Scientist: The target is an Rrf2 family transcriptional regulator from Ferruginibacter sp.

Its sequence is: MISKACQYAIRAVIFLASKADDKIKLNVKQIAKEIDAPEAFTAKTLQLLNKHKIITSLKGPYGGFFIEDYQMDTPIIDIVNAIDGLQIFTACGLGLKQCFAAHPCAFHDIYTVLRNSLQKAFEKTTIRKLAKKIENGTHFLSGIQTKKK

The starting nanobody is: QVQLVESGGGSVQAGGSLRLSCAASGKTHTIRAMGWFRQAPGKEREGVAALGTLTGNTYYADSVKGRFTVSLDNAKNTVYLQMNSLKPEDTALYYCAASRIYPDDELSPSEYDYWGQGTQVTVSA

Co-folded model of the target and the binder:
């Protein structure tokens, strides 16, 4: 499973992406409120995302965090890698220290198919695709959706 | 947004070695795979060797396994193709390519967005 830190990171990125139309820059307080996370935690997460060029920051009183258009095409696996690394895609389903084709655990064949499918989904799902689903009102980042437009 | 420049081509005798280089510039952090492709006269462009930038996994055509090695120098944004034990059949125009996506088939030309101009490799008997 992806970590809570990664879940918050994805929610923050998608929130920023939903505001890209107006070129709005958001500060840590605004983002933390939207994703329902502590400000200190949110600040660390945003700096890590900025370090990996998943999002962009601008310093100063008119600055903040935002997503450039080229960043909208980032696959969500890149966010997972920046926050958690890729262990979710290499770990054994039974928690064995080594589980590979030459020494398969009892679960290896089934788990490998599912894990590879998960990896493919994360590689093909972009920030842009997720932001469109939220803008259309068909999917949600939170429990109760305020309609956009 | 990404420019690719190949170098290192030339002529060698069978059994010889060559090392190709491909320097990437521009928005290189958006590159998710890099690879080498070749086209011999009268043949279609084919994948030779590639690597994914996320995991560093490498992929090779069966015809070059054990002879060619692809590698990446992240500090220089440069991918290399070390070609050993060259055969006349390796004679071709070699292209560097980069993809913005994680390919399903790393050796398929159709999955690559950016291409270099190519560098000629000629292997004499």
């Amino acid at each position: 499973m992806i970590s809570k830190a990664c879940q918050y990171a994805i929610r923050a990125v998608i929130f920023l992406a939903s505001k890209a139309d107006d070129k709005i820059k958001l500060n840590v307080k605004q983002i933390a409120k939207e994703i329902d996370a502590p400000e200190a935690f949110t600040a660390k997460t945003l700096q890590l995302l900025n370090k990996h060029k998943i999002i962009t920051s601008l310093k100063g009183p008119y600055g903040g965090f935002f997503i450039e258009d080229y960043q909208m095409d980032t696959p969500i696996i890149d966010i997972v890698n920046a926050i958690d690394g890729l262990q979710i895609f290499t770990a054994c389903g039974l928690g064995l220290k080594q589980c590979f084709a030459a020494h398969p655990c009892a679960f290896h064949d089934i788990y490998t198919v599912l894990r590879n499918s998960l990896q493919k989904a994360f590689e093909k799902t972009t920030i842009r695709k997720l932001a469109k689903k939220i803008e259309n009102g068909t999917h949600f980042l939170s429990g109760i959706q305020t309609k956009k437009k | 947004q990404v420019q690719l420049v190949e170098s290192g081509g030339g002529s060698v005798q069978a059994g010889g070695s060559l090392r190709l280089s491909c320097a990437a510039s521009g928005k290189t952090h958006t590159i998710r795979a890099m690879g080498w492709f070749r086209q011999a006269p009268g043949k279609e462009r084919e994948g030779v060797a590639a690597l994914g930038t996320l995991t560093g996994n490498t992929y090779y055509a069966d015809s070059v396994k054990g002879r060619f090695t692809v590698s990446l120098d992240n500090a220089k944004n440069t991918v290399y193709l070390q070609m050993n034990s060259l055969k006349p059949e390796d004679t071709a125009l070699y292209y560097c390519a980069a993809s913005r996506i994680y390919p399903d088939d790393e050796l398929s030309p159709s999955e690559y967005d950016y291409w270099g101009q190519g560098t000629q490799v000629t292997v004499s008997a």

Colleague: All structures and binding outcomes here are computed predictions, not measurements.

Scientist: With each chain numbered sequentially, the first variant changes binder Thr30 to Glu and Asp104 to Glu. Thr30 in CDR1 rests against target Tyr70, and Asp104 in CDR3 forms salt bridges with target Lys120 and Lys124. Is it a stronger or weaker binder than the start?

Colleague: Much weaker, as predicted, with no reliable pose. Both side chains grow and may fit poorly, but their effects can't be separated. The starting design remains the template, our best so far.

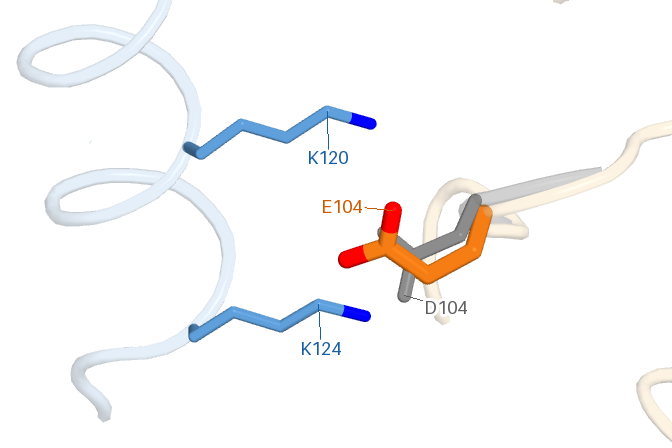
Asp104 to Glu, overlaid on the template's pose near target Lys120 and Lys124, with the old side chain gray, the new one orange and target residues blue. Throughout, dashed lines are the polar contacts of just the one model drawn; the text counts only contacts that most of the models share.

Scientist: Next, Asp104 to Glu comes with Pro103 to Glu, at a CDR3 proline that grazes target Lys120. Does that reduce the binder's hold?

Colleague: Yes, the predicted hold drops sharply, and the binder can't be placed confidently. Glu104 is a suspect, being common to both variants, but neither isolates it.

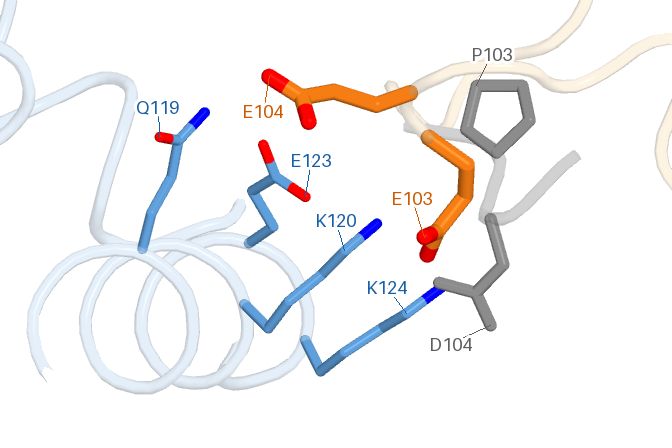
Pro103 to Glu and Asp104 to Glu, overlaid on the template's pose near target Lys120 and Lys124.

Scientist: Binder Arg32 in CDR1 touches target Pro75 and pairs with Asp78. Binder Tyr102 in CDR3 lies against target Pro75, Ile77, Asp78 and Glu123, with a hydrogen bond to Asp78 and a backbone one to Lys124. What's your verdict on Arg32 to Ile with Tyr102 to Arg?

Colleague: A large predicted hindrance, with no dependable pose. Removing a salt bridge and a broad aromatic contact together probably costs too much.

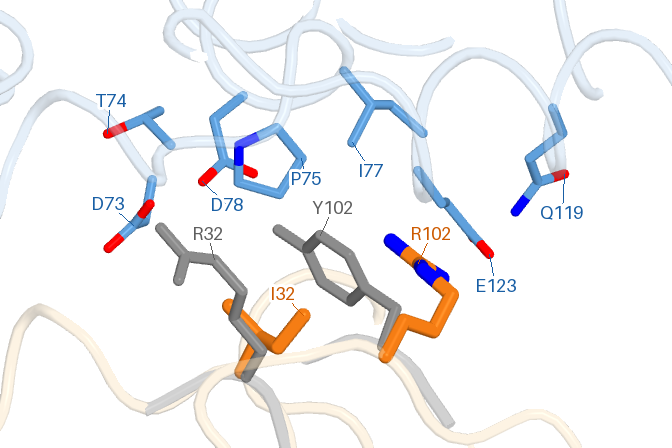
Arg32 to Ile and Tyr102 to Arg, overlaid on the template's pose near target Pro75, Ile77, Asp78 and Glu123.

Scientist: In CDR2, Gly52 and Asn57 have no steady target contact. Tell me whether Gly52 to Lys with Asn57 to Gln helps or harms.

Colleague: It helps predicted binding, and this becomes the template. Lys52 forms a salt bridge with target Glu123, and Gln57 hydrogen-bonds to target Gln119. The gains apparently outweigh the like charge of nearby target Lys120 and two lost contacts: binder Lys27 with target Tyr70, and binder Asp104 with target Lys120.

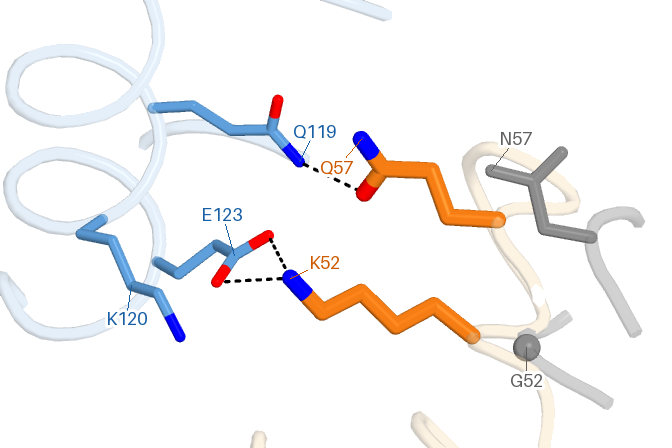
Gly52 to Lys and Asn57 to Gln, with target Gln119, Lys120 and Glu123.

Scientist: His29 in CDR1 sits against target Lys53 and Tyr70, while binder Arg32 still pairs with target Asp78. Is His29 to Asn with Arg32 to Trp stronger or weaker than the new template?

Colleague: Weaker, by prediction. Asn29 only brushes those two partners, and Trp32 contacts target Pro75 and Asp78 without a salt bridge. Either lost packing or lost charge pairing could be responsible.

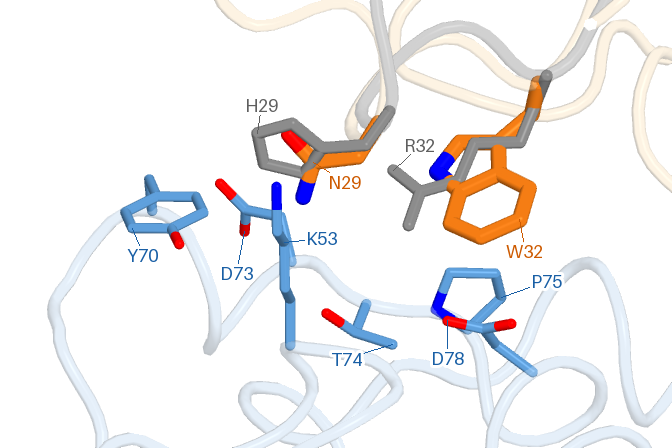
His29 to Asn and Arg32 to Trp, with target Lys53, Tyr70, Pro75 and Asp78.

Scientist: Neither Gly56 in CDR2 nor Ser99 in CDR3 touches the target consistently. Does Gly56 to Arg with Ser99 to Ala loosen the hold?

Colleague: No, the modelled hold becomes firmer, so both join the template. Neither new residue makes steady contact, but binder Arg100 gains a salt bridge with target Asp73. The effect may be indirect, through loop shape, and neither substitution can take sole credit.

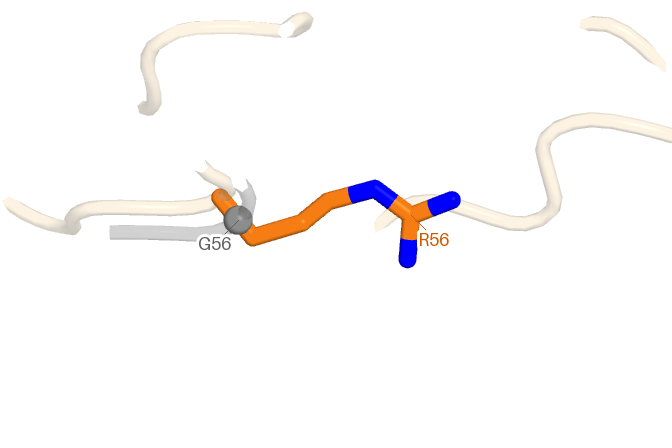
Gly56 to Arg, with no target residue close enough to draw.

Scientist: Leu54 in CDR2 nestles against target Ile77, Asn81 and Leu86. Binder Tyr102 now contacts target Pro75, Ile77 and Glu123, keeping its backbone bond to Lys124. Is Leu54 to Met with Tyr102 to Met a help, a hindrance or neither?

Colleague: A severe hindrance in the prediction, which finds no convincing pose. Flexible methionines may be poor replacements for the shapes of a branched chain and a flat ring.

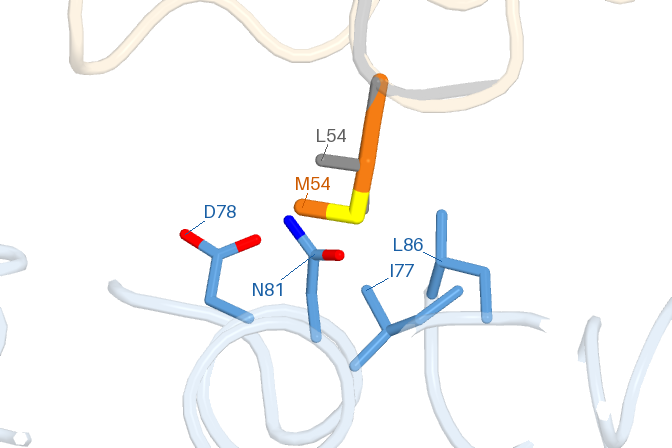
Leu54 to Met, with target Ile77, Asp78, Asn81 and Leu86.

Scientist: At those same contacts, does Leu54 to Tyr with Tyr102 to Pro help or harm?

Colleague: It greatly harms predicted binding, again leaving the pose uncertain. Tyrosine may crowd the leucine's site, while proline removes the aromatic ring and constrains the backbone.

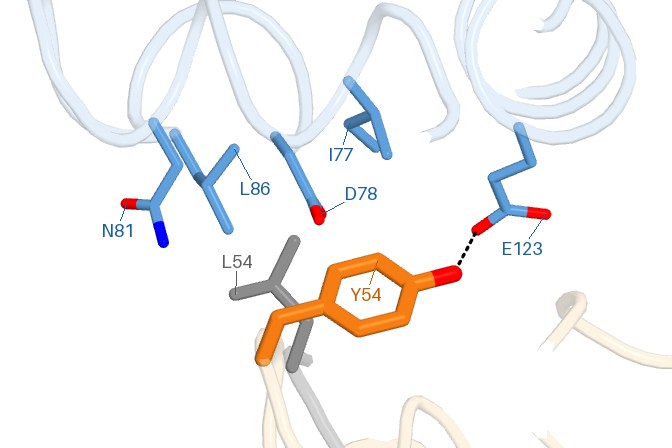
Leu54 to Tyr, with target Ile77, Asn81, Leu86 and Glu123.

Scientist: Ala33 in CDR1 makes no lasting target contact. Does Ala33 to Val give a stronger or weaker binder?

Colleague: A stronger one, as computed, and it becomes the template. Val33 makes no lasting contact either, so the contacts don't explain the gain. It might steady the loop beside binder Arg32.

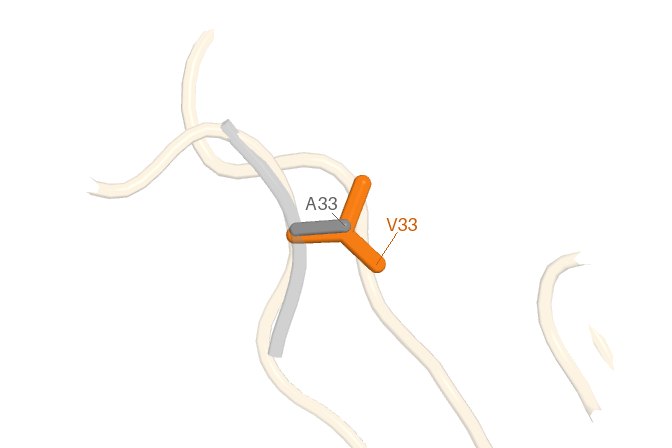
Ala33 to Val, with no target residue close enough to draw.

Scientist: Binder Tyr102 still lies across target Pro75, Ile77 and Glu123. Does Tyr102 to Arg alone reduce the hold?

Colleague: Yes, the expected hold is greatly reduced, and no trustworthy pose emerges. This isolates the position. The target's nonpolar proline and isoleucine probably suit a ring better than a flexible charged chain, even with a glutamate nearby.

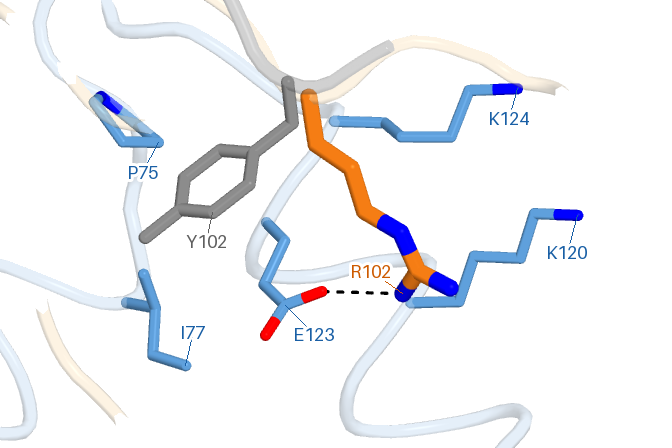
Tyr102 to Arg, with target Pro75, Ile77, Glu123 and Lys124.

Scientist: Binder Gln57 hydrogen-bonds to target Gln119. What's your verdict on reverting Gln57 to Asn?

Colleague: Neither help nor hindrance: predicted binding is about the same, and the template keeps Gln57. The shorter amide bonds to the same partner. That suggests binder Lys52 supplies most of the earlier paired gain.

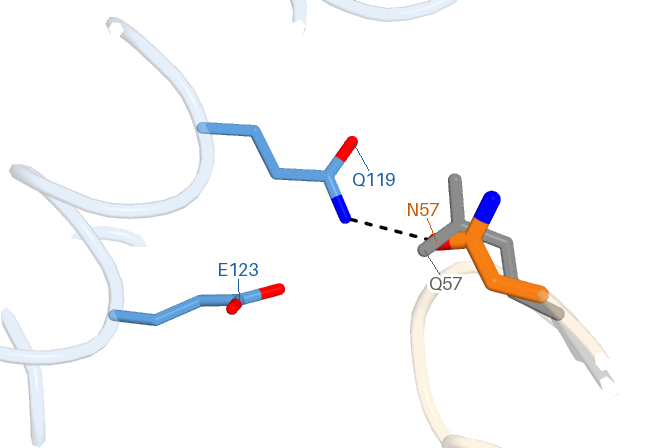
Gln57 to Asn, with target Gln119 and Glu123.

Scientist: Back to binder Leu54, against target Ile77, Asn81 and Leu86. Tell me plainly whether Leu54 to Met alone helps or harms.

Colleague: It harms computed binding. Met54 keeps those partners and adds target Asp78, but binder Lys52 stops packing against target Glu123. Touching more residues needn't mean fitting better, and the longer chain may displace CDR2.

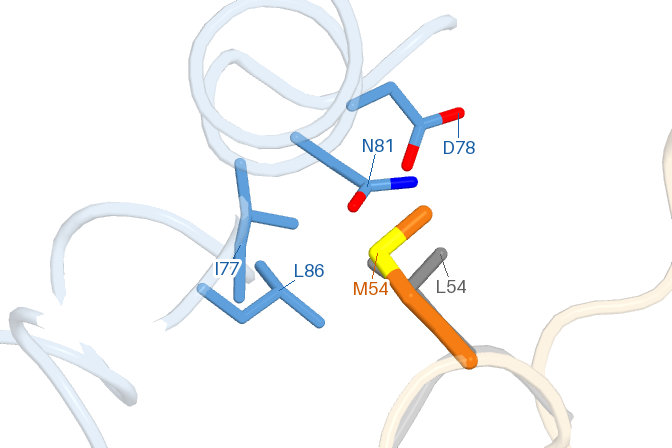
Leu54 to Met, with target Ile77, Asp78, Asn81 and Leu86.

Scientist: And Leu54 to Asn in that same patch, stronger or weaker?

Colleague: Weaker, the prediction says. Asn54 retains only target Leu86, and binder Lys52 again loses its packing against target Glu123. Asparagine is near leucine in size, but its polar amide probably suits this largely hydrophobic patch less well.

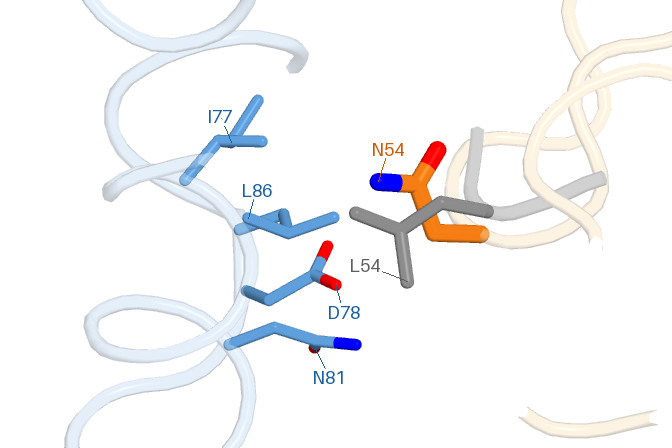
Leu54 to Asn, with target Ile77, Asp78, Asn81 and Leu86.

Scientist: Binder His29 leans on target Lys53 and Tyr70, hydrogen-bonding to the latter. Does His29 to Arg weaken the hold?

Colleague: Yes, the modelled hold is reduced. Arg29 merely skims target Lys53, possibly repelled by its charge. Binder Thr30, Leu54 and Arg100 lose their respective contacts with target Tyr70, Asn81 and Asp73. A new backbone hydrogen bond between binder Asp104 and target Lys120 apparently can't compensate.

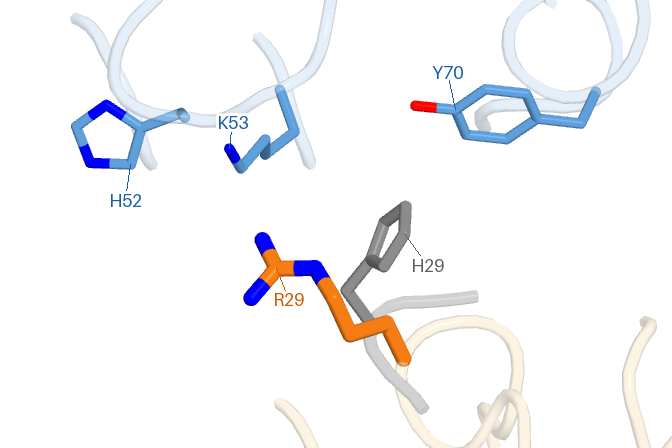
His29 to Arg, with target His52, Lys53 and Tyr70.

Scientist: Binder Arg32 and Arg100 form salt bridges with target Asp78 and Asp73, respectively. How do you judge Arg32 to Ile with Arg100 to Lys?

Colleague: A major predicted hindrance. Both bridges disappear, Ile32 scarcely reaches target Pro75, and Lys100 finds no steady partner despite its charge. Binder His29 and Thr30 also lose their packing, which suggests CDR1 loosens more broadly.

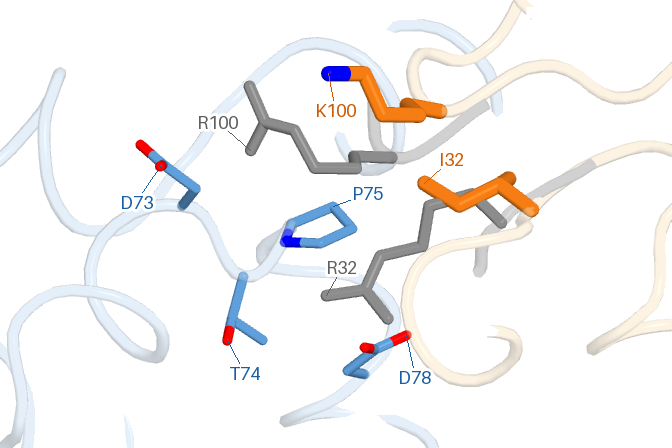
Arg32 to Ile and Arg100 to Lys, with target Asp73, Pro75 and Asp78.

Scientist: Does His29 to Asp, replacing the binder's ring against target Lys53 and Tyr70, help or harm?

Colleague: It harms predicted binding. Asp29 has no stable contact, although binder Asp104 gains a backbone hydrogen bond to target Lys120. With Asn, Arg and Asp all losing contact here, histidine's shape and hydrogen bonding seem to matter more than charge.

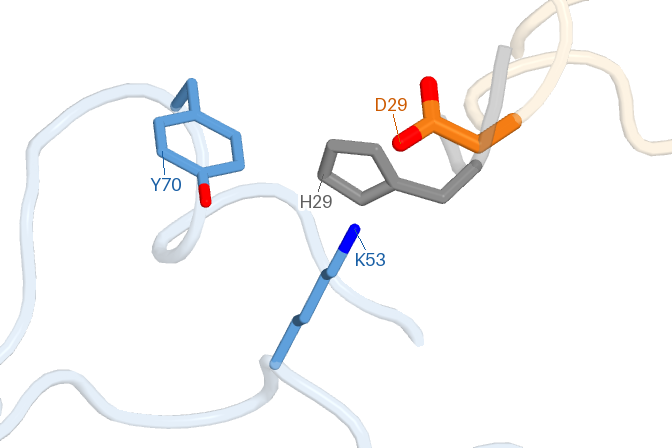
His29 to Asp, with target Lys53 and Tyr70.

Scientist: Ile101 in CDR3 rests against target Asp73. Is the Ile101 to Lys variant stronger or weaker?

Colleague: Weaker, as modelled. Lys101 doesn't engage the aspartate, binder Arg100 loses its bridge to it, and binder Lys52 loses packing against target Glu123. The branched isoleucine may help position its neighbor, which an extra positive charge could disturb.

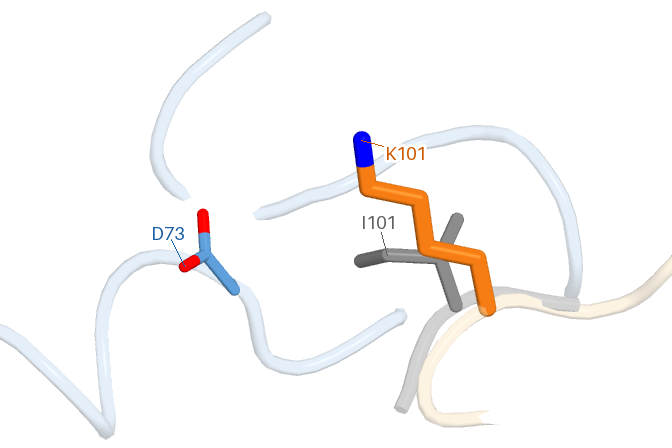
Ile101 to Lys, with target Asp73.

Scientist: Take Arg100 to Leu with Tyr102 to His. The arginine pairs with target Asp73, and the tyrosine covers target Pro75, Ile77 and Glu123. Is the hold reduced?

Colleague: Yes, the predicted hold falls. Leu100 has no steady contact. His102 keeps target Pro75, Glu123 and the backbone bond to Lys124, but loses Ile77. A smaller ring seems to do part of tyrosine's job, though either substitution could cause the decline.

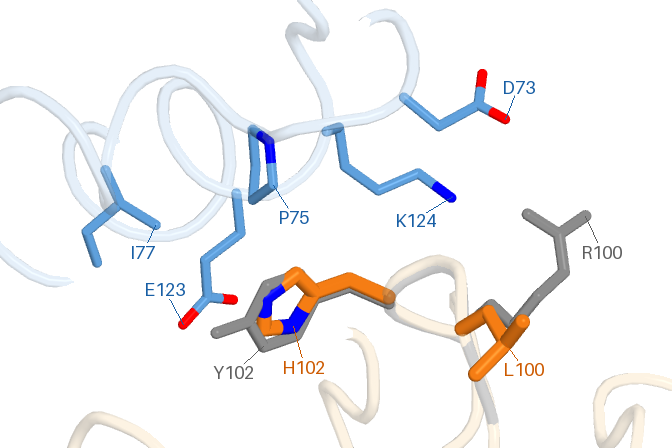
Arg100 to Leu and Tyr102 to His, with target Asp73, Pro75, Ile77, Glu123 and Lys124.

Scientist: Which design is best overall?

Colleague: The template carrying Ala33 to Val, Gly52 to Lys, Gly56 to Arg, Asn57 to Gln and Ser99 to Ala. It is predicted to bind far better than the start, with a confidently modelled interface.

Its sequence is: QVQLVESGGGSVQAGGSLRLSCAASGKTHTIRVMGWFRQAPGKEREGVAALKTLTRQTYYADSVKGRFTVSLDNAKNTVYLQMNSLKPEDTALYYCAAARIYPDDELSPSEYDYWGQGTQVTVSA

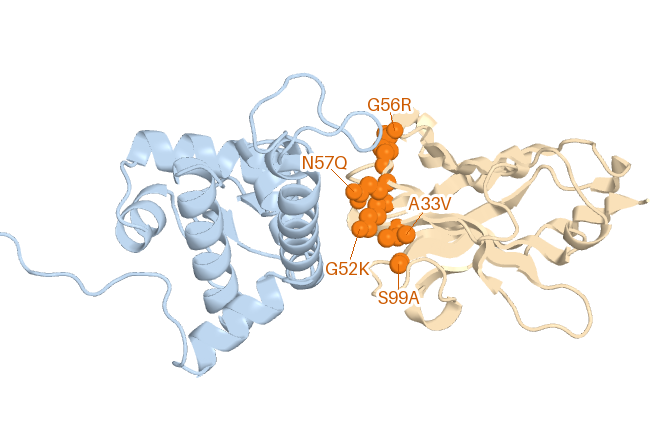
The final complex, with the target pale blue, the binder pale orange and side chains that differ from the start as orange spheres.

Scientist: What does this target want from a binder?

Colleague: The predictions favor three well-fitted binder side chains: aromatic Tyr102 across target Pro75, Ile77 and Glu123; branched, hydrophobic Leu54 against target Ile77, Asn81 and Leu86; and the hydrogen-bonding ring of His29, alongside Thr30, at target Tyr70.

Around them, they favor salt bridges from binder Arg32, Lys52, Arg100 and Asp104 to target Asp78, Glu123, Asp73 and Lys124, respectively. In the binder, Ile101 is worth keeping, either amide serves at position 57, and Val33 and the Arg56 and Ala99 pair appear to help indirectly.

They argue against putting charged residues in place of binder His29, Ile101 or Tyr102, making position 54 longer or polar, and using combinations that remove the bridging arginines or lengthen Asp104. An opposite charge nearby on the target is not reason enough to give up a side chain that already fits.